# A helical minibinder against a Wbl-type domain protein

The starting design is a 78-residue helical minibinder that lies against a 4Fe-4S Wbl-type domain-containing protein from Alloscardovia macacae. All structures and binding outcomes here come from computation, and none has been measured.

Target sequence: MSEPRDVPCARIAAINTRIADQMFTETGSRALRFRARKLCEACPLRVPCLVKSFRQDATNDAIIGGLNYRERLAVRKKVAGEFQTTARRVGRLNASHVTRYLREHPEILDEARESVKTGYAAAHDKSEQKRSDRADYELKHMIQPTLFELLD

Starting design: SARKDLEKVLEITDNSKGKFSEEQKKEFKKALKKVVKEAFGKEVPEEELDDLISEKENAESEDGILVDLMLFLSDYKQ

Predicted starting complex, target first:
Amino acid sequence: MSEPRDVPCARIAAINTRIADQMFTETGSRALRFRARKLCEACPLRVPCLVKSFRQDATNDAIIGGLNYRERLAVRKKVAGEFQTTARRVGRLNASHVTRYLREHPEILDEARESVKTGYAAAHDKSEQKRSDRADYELKHMIQPTLFELLD
Amino acid sequence: SARKDLEKVLEITDNSKGKFSEEQKKEFKKALKKVVKEAFGKEVPEEELDDLISEKENAESEDGILVDLMLFLSDYKQ
Repeated sequence: MSEPRDVPCARIAAINTRIADQMFTETGSRALRFRARKLCEACPLRVPCLVKSFRQDATNDAIIGGLNYRERLAVRKKVAGEFQTTARRVGRLNASHVTRYLREHPEILDEARESVKTGYAAAHDKSEQKRSDRADYELKHMIQPTLFELLD
Repeated sequence: SARKDLEKVLEITDNSKGKFSEEQKKEFKKALKKVVKEAFGKEVPEEELDDLISEKENAESEDGILVDLMLFLSDYKQ
């Protein structure tokens, strides 16, 4: 089993927690949210991480398993339908069973993302773009010094 | 020095507005190999450098390469 420090999100946090905090949040940089999602998509612990989130209060801004809260809710609803329960109660299911189901049906994660994109429509597109542009600039100025620090 | 070579790596990424030219790929790999050799005394396999370039060219954001470089260097540091 991999060490927790071996997963990309943990490795980034060990280097600089502020960078990790800005990457794995819905309100941060749009560019880094994209990169965070890609890192989670390639992570071997993506599905276990996501299933663990079903047991927690997941109403925060966090990106877990490459998904924001609304997307995770969409996944919970699909799992709830399969296991004949409610989205709120999915966290009570056997985690191994839910993990196996999601691994056997990887399309569910993509479908959940698409369903949220279609329903959300770009109502706040302009102000989100401005906030994201500013966040991108701020994080670049955090990451570049960090690269030089790694050489020490 | 490793810091000077890293400055070269960052300059190359800043000058690129998308895909690296073949010359930019050459210079990026050369400079990054020097960074790792000078800072950590280690050699970098060519395919790992090619993977970094591929991630940059497939990214939707220029800032993604900086995160990849951060992870890359951290692997060689320890």

Binder helix 4 supplies much of the interface. Its Leu66, Val67, Met70 and Leu71 cover a nonpolar target surface that includes Ile12, Ile15, Met23 and Ile143, while its Asp68 and Asp75 form salt bridges with target Arg35 and Arg11. Binder helices 1 and 2 meet the target's Leu147, Phe148 and Leu151.

Each design adds mutations to the baseline, the best binder so far, which is initially the starting design.

## Arg3Leu and Leu71Thr

Arg3Leu with Leu71Thr comes out far behind in the prediction. In the baseline, binder Arg3 lies against target Phe148 and pairs with Asp152, and binder Leu71 rests on target Arg11 and Ile12. The variant cannot be placed reliably, so lost charge pairing and nonpolar cover are only inferred causes.

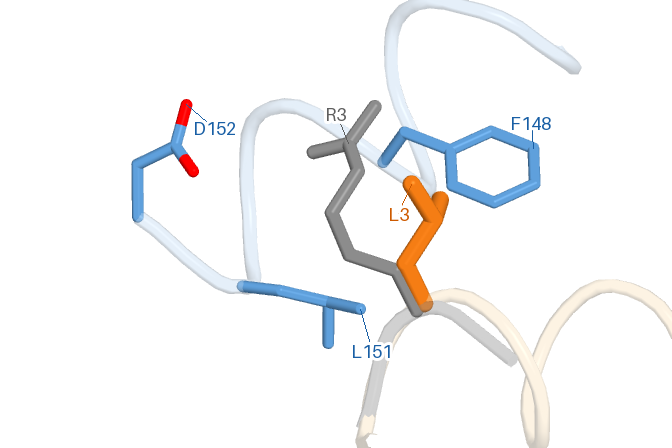
Arg3Leu is overlaid on the baseline pose near target Phe148 and Asp152, with the old side chain gray, the new one orange and target residues blue. The close-ups each come from a single predicted structure, whose polar contacts are dashed; the discussion ignores those that don't recur across predictions.

## Leu71Glu and Leu73Phe

With Leu71Glu and Leu73Phe, predicted binding is much weaker. The phenylalanine improves contact with target Leu147, Leu150 and Leu151, but the glutamate only grazes target Arg11 and Ile12, and binder Ser74 loses its hydrogen bond to that arginine. Putting a charge in place of leucine's nonpolar packing may outweigh anything the ring adds.

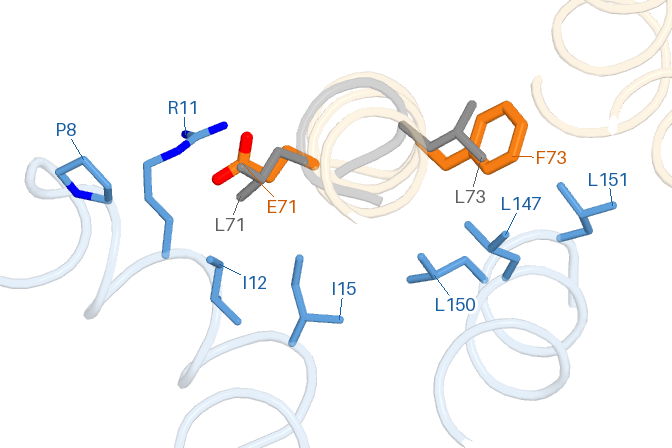
Leu71Glu and Leu73Phe appear with target Arg11, Ile12, Leu147, Leu150 and Leu151.

## Phe40Leu, Glu55Gln and Leu71Glu

The design carrying Phe40Leu, Glu55Gln and Leu71Glu scores far below the baseline. Binder Phe40 originally touches target Leu151, whereas binder Glu55 hardly reaches target Arg35. No dependable arrangement emerges, though the recurrence of Leu71Glu makes it a suspect.

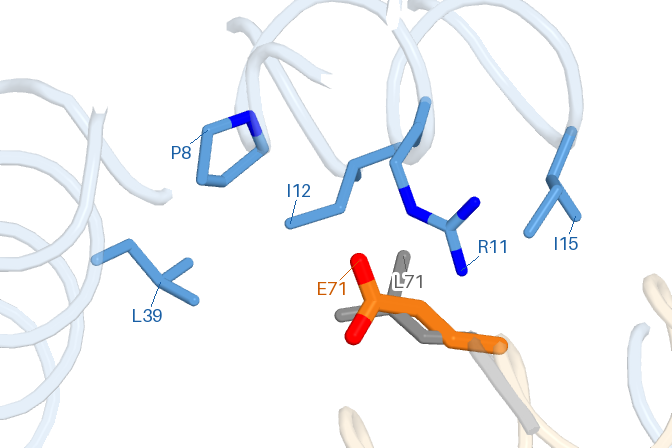
Leu71Glu is shown with target Arg11, Ile12 and Ile15.

## Arg3Leu, Leu10Met and Leu69Thr

Together, Arg3Leu, Leu10Met and Leu69Thr are expected to hurt greatly. The first two alter helix 1 residues that cover target Phe148, and the third puts a polar group near target Leu147. The new placement is too uncertain to assign blame.

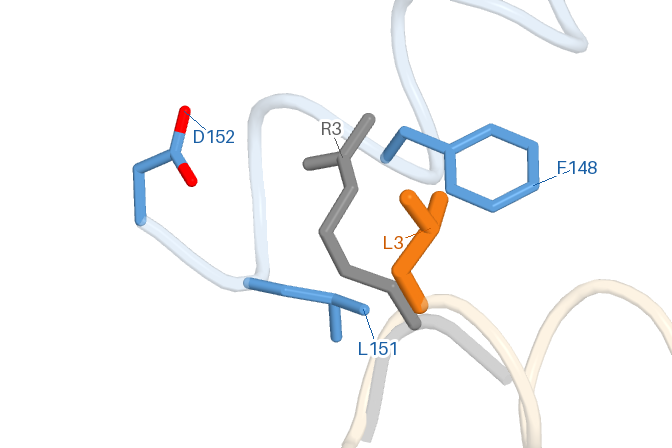
Arg3Leu is superimposed on the baseline pose beside target Phe148, Leu151 and Asp152.

## Asp63Val, Gly64Gln and Leu66Tyr

Asp63Val, Gly64Gln and Leu66Tyr leave predicted binding about unchanged. At the start of helix 4, valine removes a negative charge near target Asp136 and meets Leu32 and Leu139. Glutamine reaches target Ala31, and tyrosine spreads beyond target Ile143 to Lys140, Gln144 and Leu147. Binder Glu60 leaves target Phe34, however, and gains and costs may cancel. The mutations are not kept.

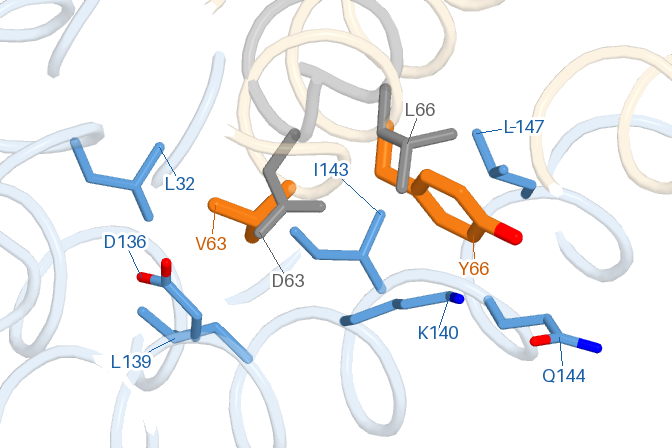
Asp63Val and Leu66Tyr are drawn with target Leu32, Asp136, Lys140 and Ile143.

## Leu71Ser and Ser74Gly

Leu71Ser with Ser74Gly scores below the baseline. The smaller residues merely skim target Ile12, Ile15 and Leu150, and both positions give up hydrogen bonds to target Arg11. This end of helix 4 probably needs side-chain bulk.

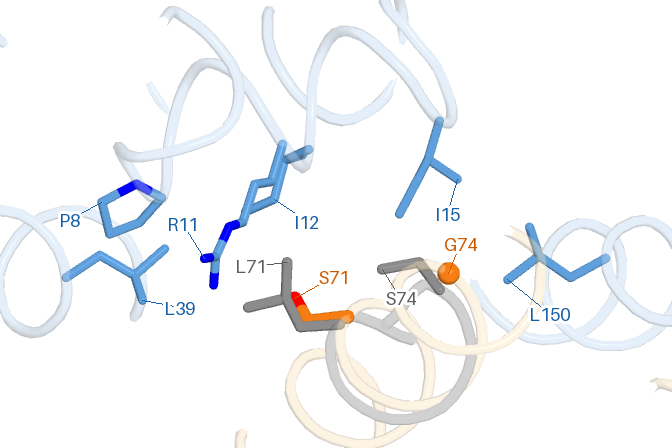
Leu71Ser and Ser74Gly appear beside target Arg11, Ile12, Ile15 and Leu150.

## Ala39Trp and Leu73Glu

Ala39Trp and Leu73Glu make predicted binding far weaker. Binder Ala39 originally sits against target Leu151, and binder Leu73 borders the same leucine-rich patch. Crowding by tryptophan or a charge beside nonpolar groups could be responsible, but there is no trustworthy structure to check.

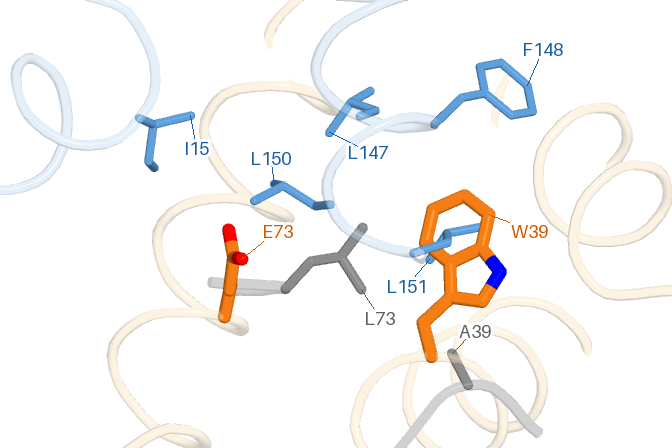
Ala39Trp and Leu73Glu are overlaid on the baseline pose near target Leu147, Leu150 and Leu151.

## Asp14Glu and Asp63Gly

Asp14Glu plus Asp63Gly comes out roughly level in the prediction. Binder position 14 trades a salt bridge with target Lys140 for a hydrogen bond to target Gln144. Glycine removes the charge near target Asp136 but makes no lasting contact, suggesting that relief of repulsion may not suffice. The baseline stands.

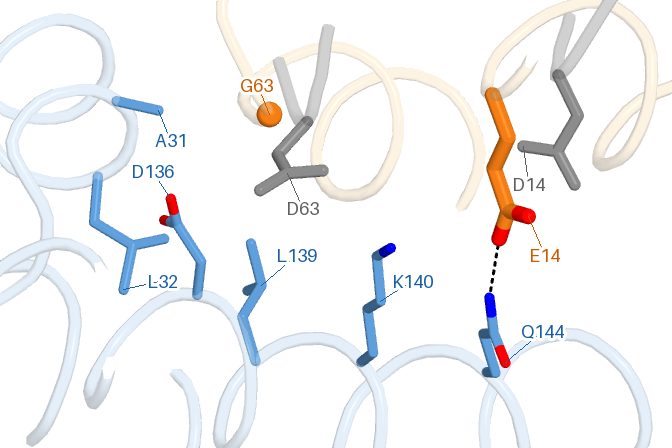
Asp14Glu and Asp63Gly are shown with target Asp136, Lys140 and Gln144.

## Asp63Val and Ser74Tyr

With Asp63Val and Ser74Tyr, predicted binding is stronger. Valine replaces a like-charge encounter with packing against target Leu32, Asp136 and Leu139. Tyrosine gives up serine's hydrogen bond to target Arg11 but spans target Ile15 and Leu150, and binder Glu62 gains a salt bridge to target Lys140. Added nonpolar cover plausibly helps, although neither mutation is tested alone. Both enter the baseline.

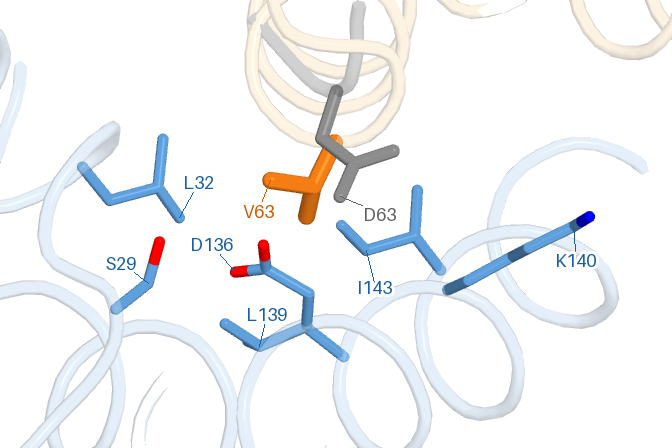
Asp63Val is drawn among target Leu32, Asp136, Leu139 and Lys140.

## Leu66Gln, Asp75Glu and Lys77Gln

Leu66Gln, Asp75Glu and Lys77Gln together score below the new baseline. Binder position 66 loosens from target Lys140 and Ile143, and position 75 loses its salt bridge to target Arg11 despite keeping its charge. Binder Gln77 retains the hydrogen bond to the backbone of target Leu150, but not lysine's packing. Any of these losses could contribute.

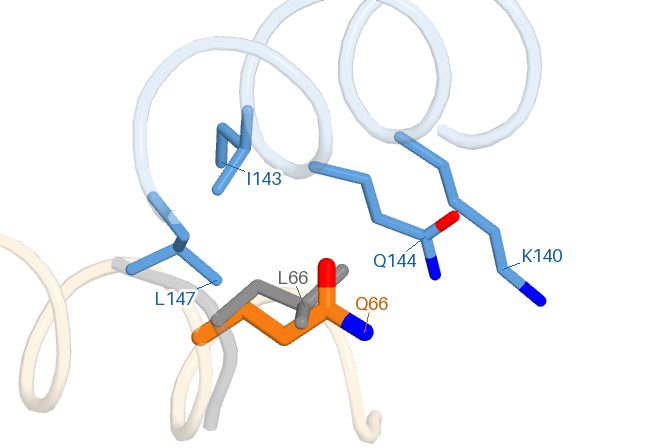
Leu66Gln appears with target Lys140, Ile143, Gln144 and Leu147.

## Ala2Arg, Glu7Ala and Leu66Tyr

The combination of Ala2Arg, Glu7Ala and Leu66Tyr is expected to hurt. Arginine adds a hydrogen bond to the backbone of target Leu151, and tyrosine again reaches further than leucine. Alanine largely lets go of target Phe148, however, and binder Glu62 and Val67 lose packing on target Lys140 and Leu32, respectively. The new contacts apparently fail to compensate.

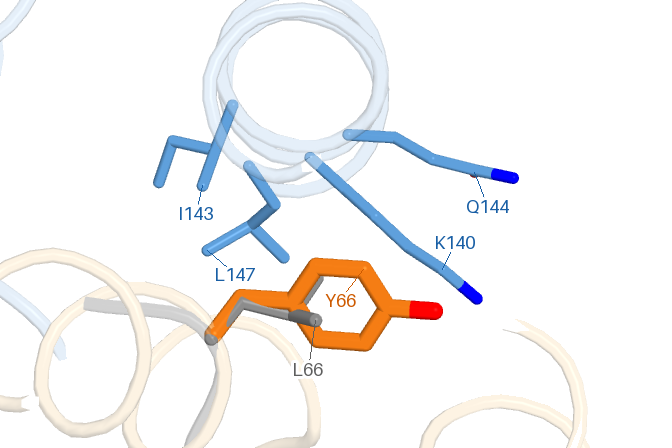
Leu66Tyr is shown beside target Lys140, Ile143, Gln144 and Leu147.

## Lys33Arg, Glu43Val and Gly64Ile

Lys33Arg, Glu43Val and Gly64Ile come out ahead in the prediction. Where glycine scarcely meets target Leu32, isoleucine settles against Ala31, Leu32 and Arg35, although binder Val67 loses its contact with that leucine. Binder positions 33 and 43 make no persistent target contact before or after, so filling the space at 64 is the likeliest explanation, though unproven. All three are carried forward.

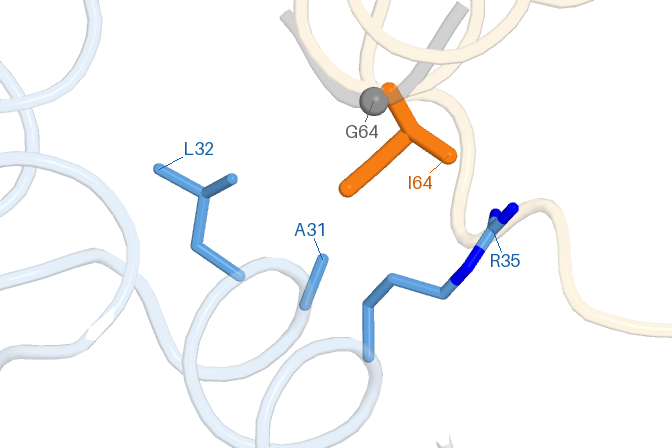
Gly64Ile is drawn with target Ala31, Leu32 and Arg35.

## Ala2Val, Glu7Ala and Leu71Met

The design with Ala2Val, Glu7Ala and Leu71Met scores about the same as the baseline and is not adopted. Valine gains contact with target Leu151 as alanine withdraws from target Phe148. Methionine loses packing on target Arg11 but still covers Ile12, suggesting that another long nonpolar side chain is tolerated here.

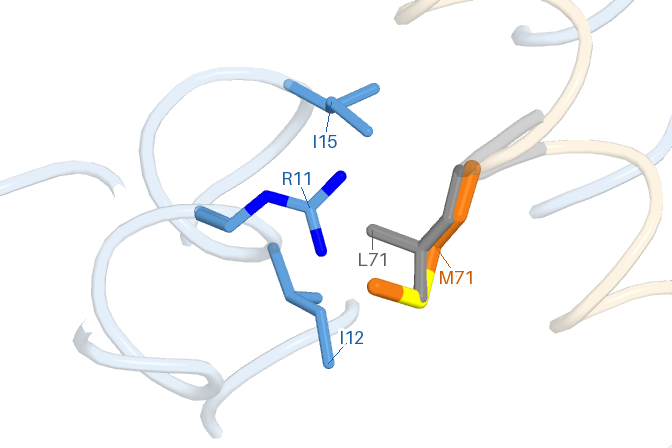
Leu71Met appears beside target Arg11, Ile12 and Ile15.

## Asn15Glu and Lys56Leu

Asn15Glu and Lys56Leu are expected to help, and both join the baseline. Neither position, in binder helices 1 and 3, touches the target steadily before or after. Elsewhere, binder Phe40 gains target Leu150 and binder Glu60 gains target Ala31 and Phe34, while binder Glu62 and Ile64 shed some packing. Direct contacts do not explain this result.

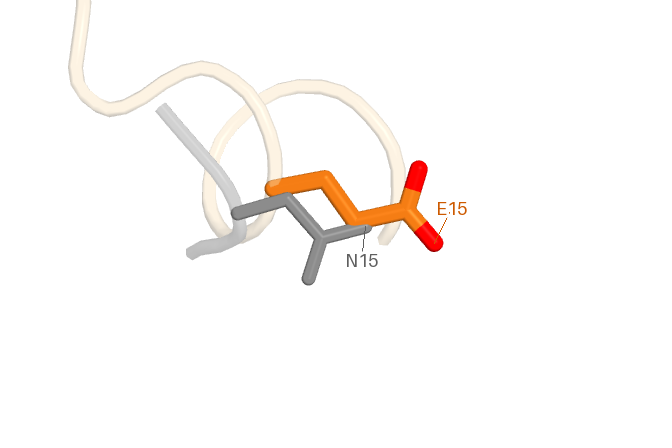
Asn15Glu is shown with no target residue near enough to draw.

## Glu7Lys, Leu10Phe and Met70Val

After Glu7Lys, Leu10Phe and Met70Val, predicted binding is much weaker. In the baseline, binder Glu7 and Leu10 cover target Phe148, and binder Met70 spans target Ile15, Ile19, Ile143 and Leu147. A short, branched valine probably cannot match that reach, but the variant has no reliable pose and the helix 1 mutations may also matter.

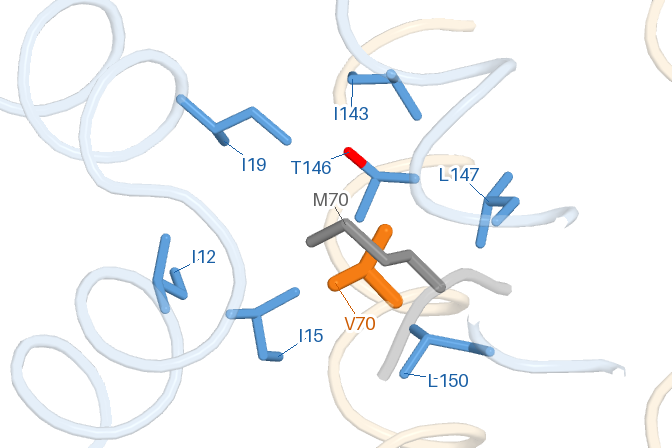
Met70Val is drawn among target Ile15, Ile19, Ile143 and Leu147.

## Leu52Phe and Leu66Tyr

Leu52Phe with Leu66Tyr comes out behind in the prediction. Binder position 52 has no stable target contact in either form. Tyrosine adds target Gln144 and Leu147, but binder Glu60 loses its packing on target Ala31, Phe34 and Arg35. The ring may gain its extra reach at its neighbours' expense.

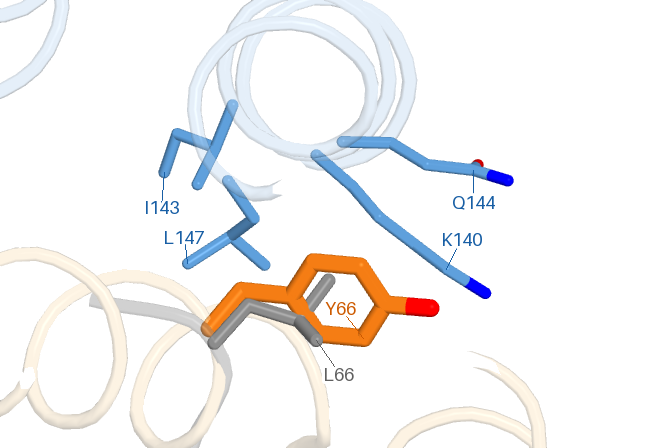
Leu66Tyr appears with target Lys140, Ile143, Gln144 and Leu147.

## Glu7Met and Leu71Val

Glu7Met and Leu71Val score below the baseline. Methionine preserves the contact with target Phe148, whereas valine only brushes target Arg11 and Ile12, and binder Glu60 and Val63 lose some packing. Valine is nonpolar but seemingly too short to replace this leucine.

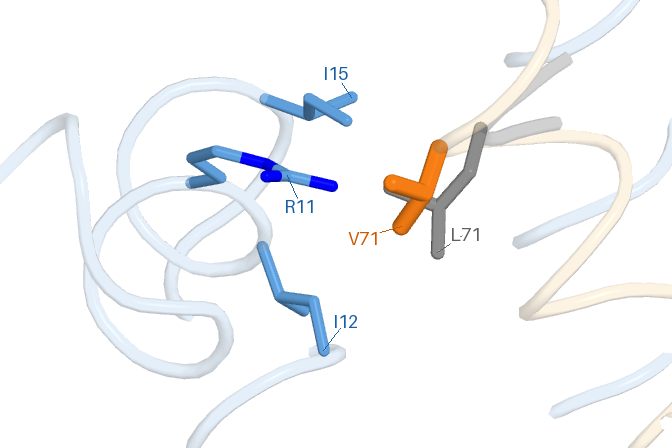
Leu71Val is shown with target Arg11, Ile12 and Ile15.

## The final design

The best design overall carries Asn15Glu, Lys33Arg, Glu43Val, Lys56Leu, Asp63Val, Gly64Ile and Ser74Tyr. It comes out far ahead of the start in the prediction, with a confidently modelled interface.

Final sequence: SARKDLEKVLEITDESKGKFSEEQKKEFKKALRKVVKEAFGKVVPEEELDDLISELENAESEVIILVDLMLFLYDYKQ

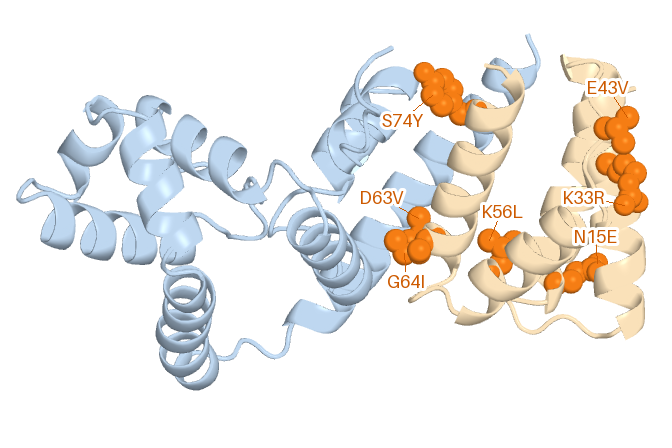
The whole complex shows the target in pale blue and the binder in pale orange, with side chains that differ from the start as orange spheres.

## What this target wants from a binder

The predictions favor a long nonpolar face on binder helix 4. Binder Val63 and Ile64 cover the region around target Leu32, binder Leu66 and Met70 meet target Ile143, and binder Tyr74 spans target Ile15 and Leu150. Binder position 71 appears to need the reach of leucine or methionine to cover target Ile12.

Around this face, the favored design pairs binder Glu60 and Asp68 with target Arg35, and binder Asp75 with target Arg11, while binder Lys77 bonds to the backbone of target Leu150. The binder's nonpolar Leu6, Leu10, Ala39 and Phe40, assisted by Arg3 and Glu7, enclose the target patch from Leu147 to Leu151.

The predictions disfavor designs with short or polar residues at binder position 71, valine at 70, glutamine at 66, leucine at 3, or tryptophan at 39 together with glutamate at 73. Tyrosine at 66 touches more of the target, yet no design containing it comes out ahead. Because the mutations come in groups, these preferences are inferences, and they point toward filling uncovered nonpolar surface while preserving the packing already in place.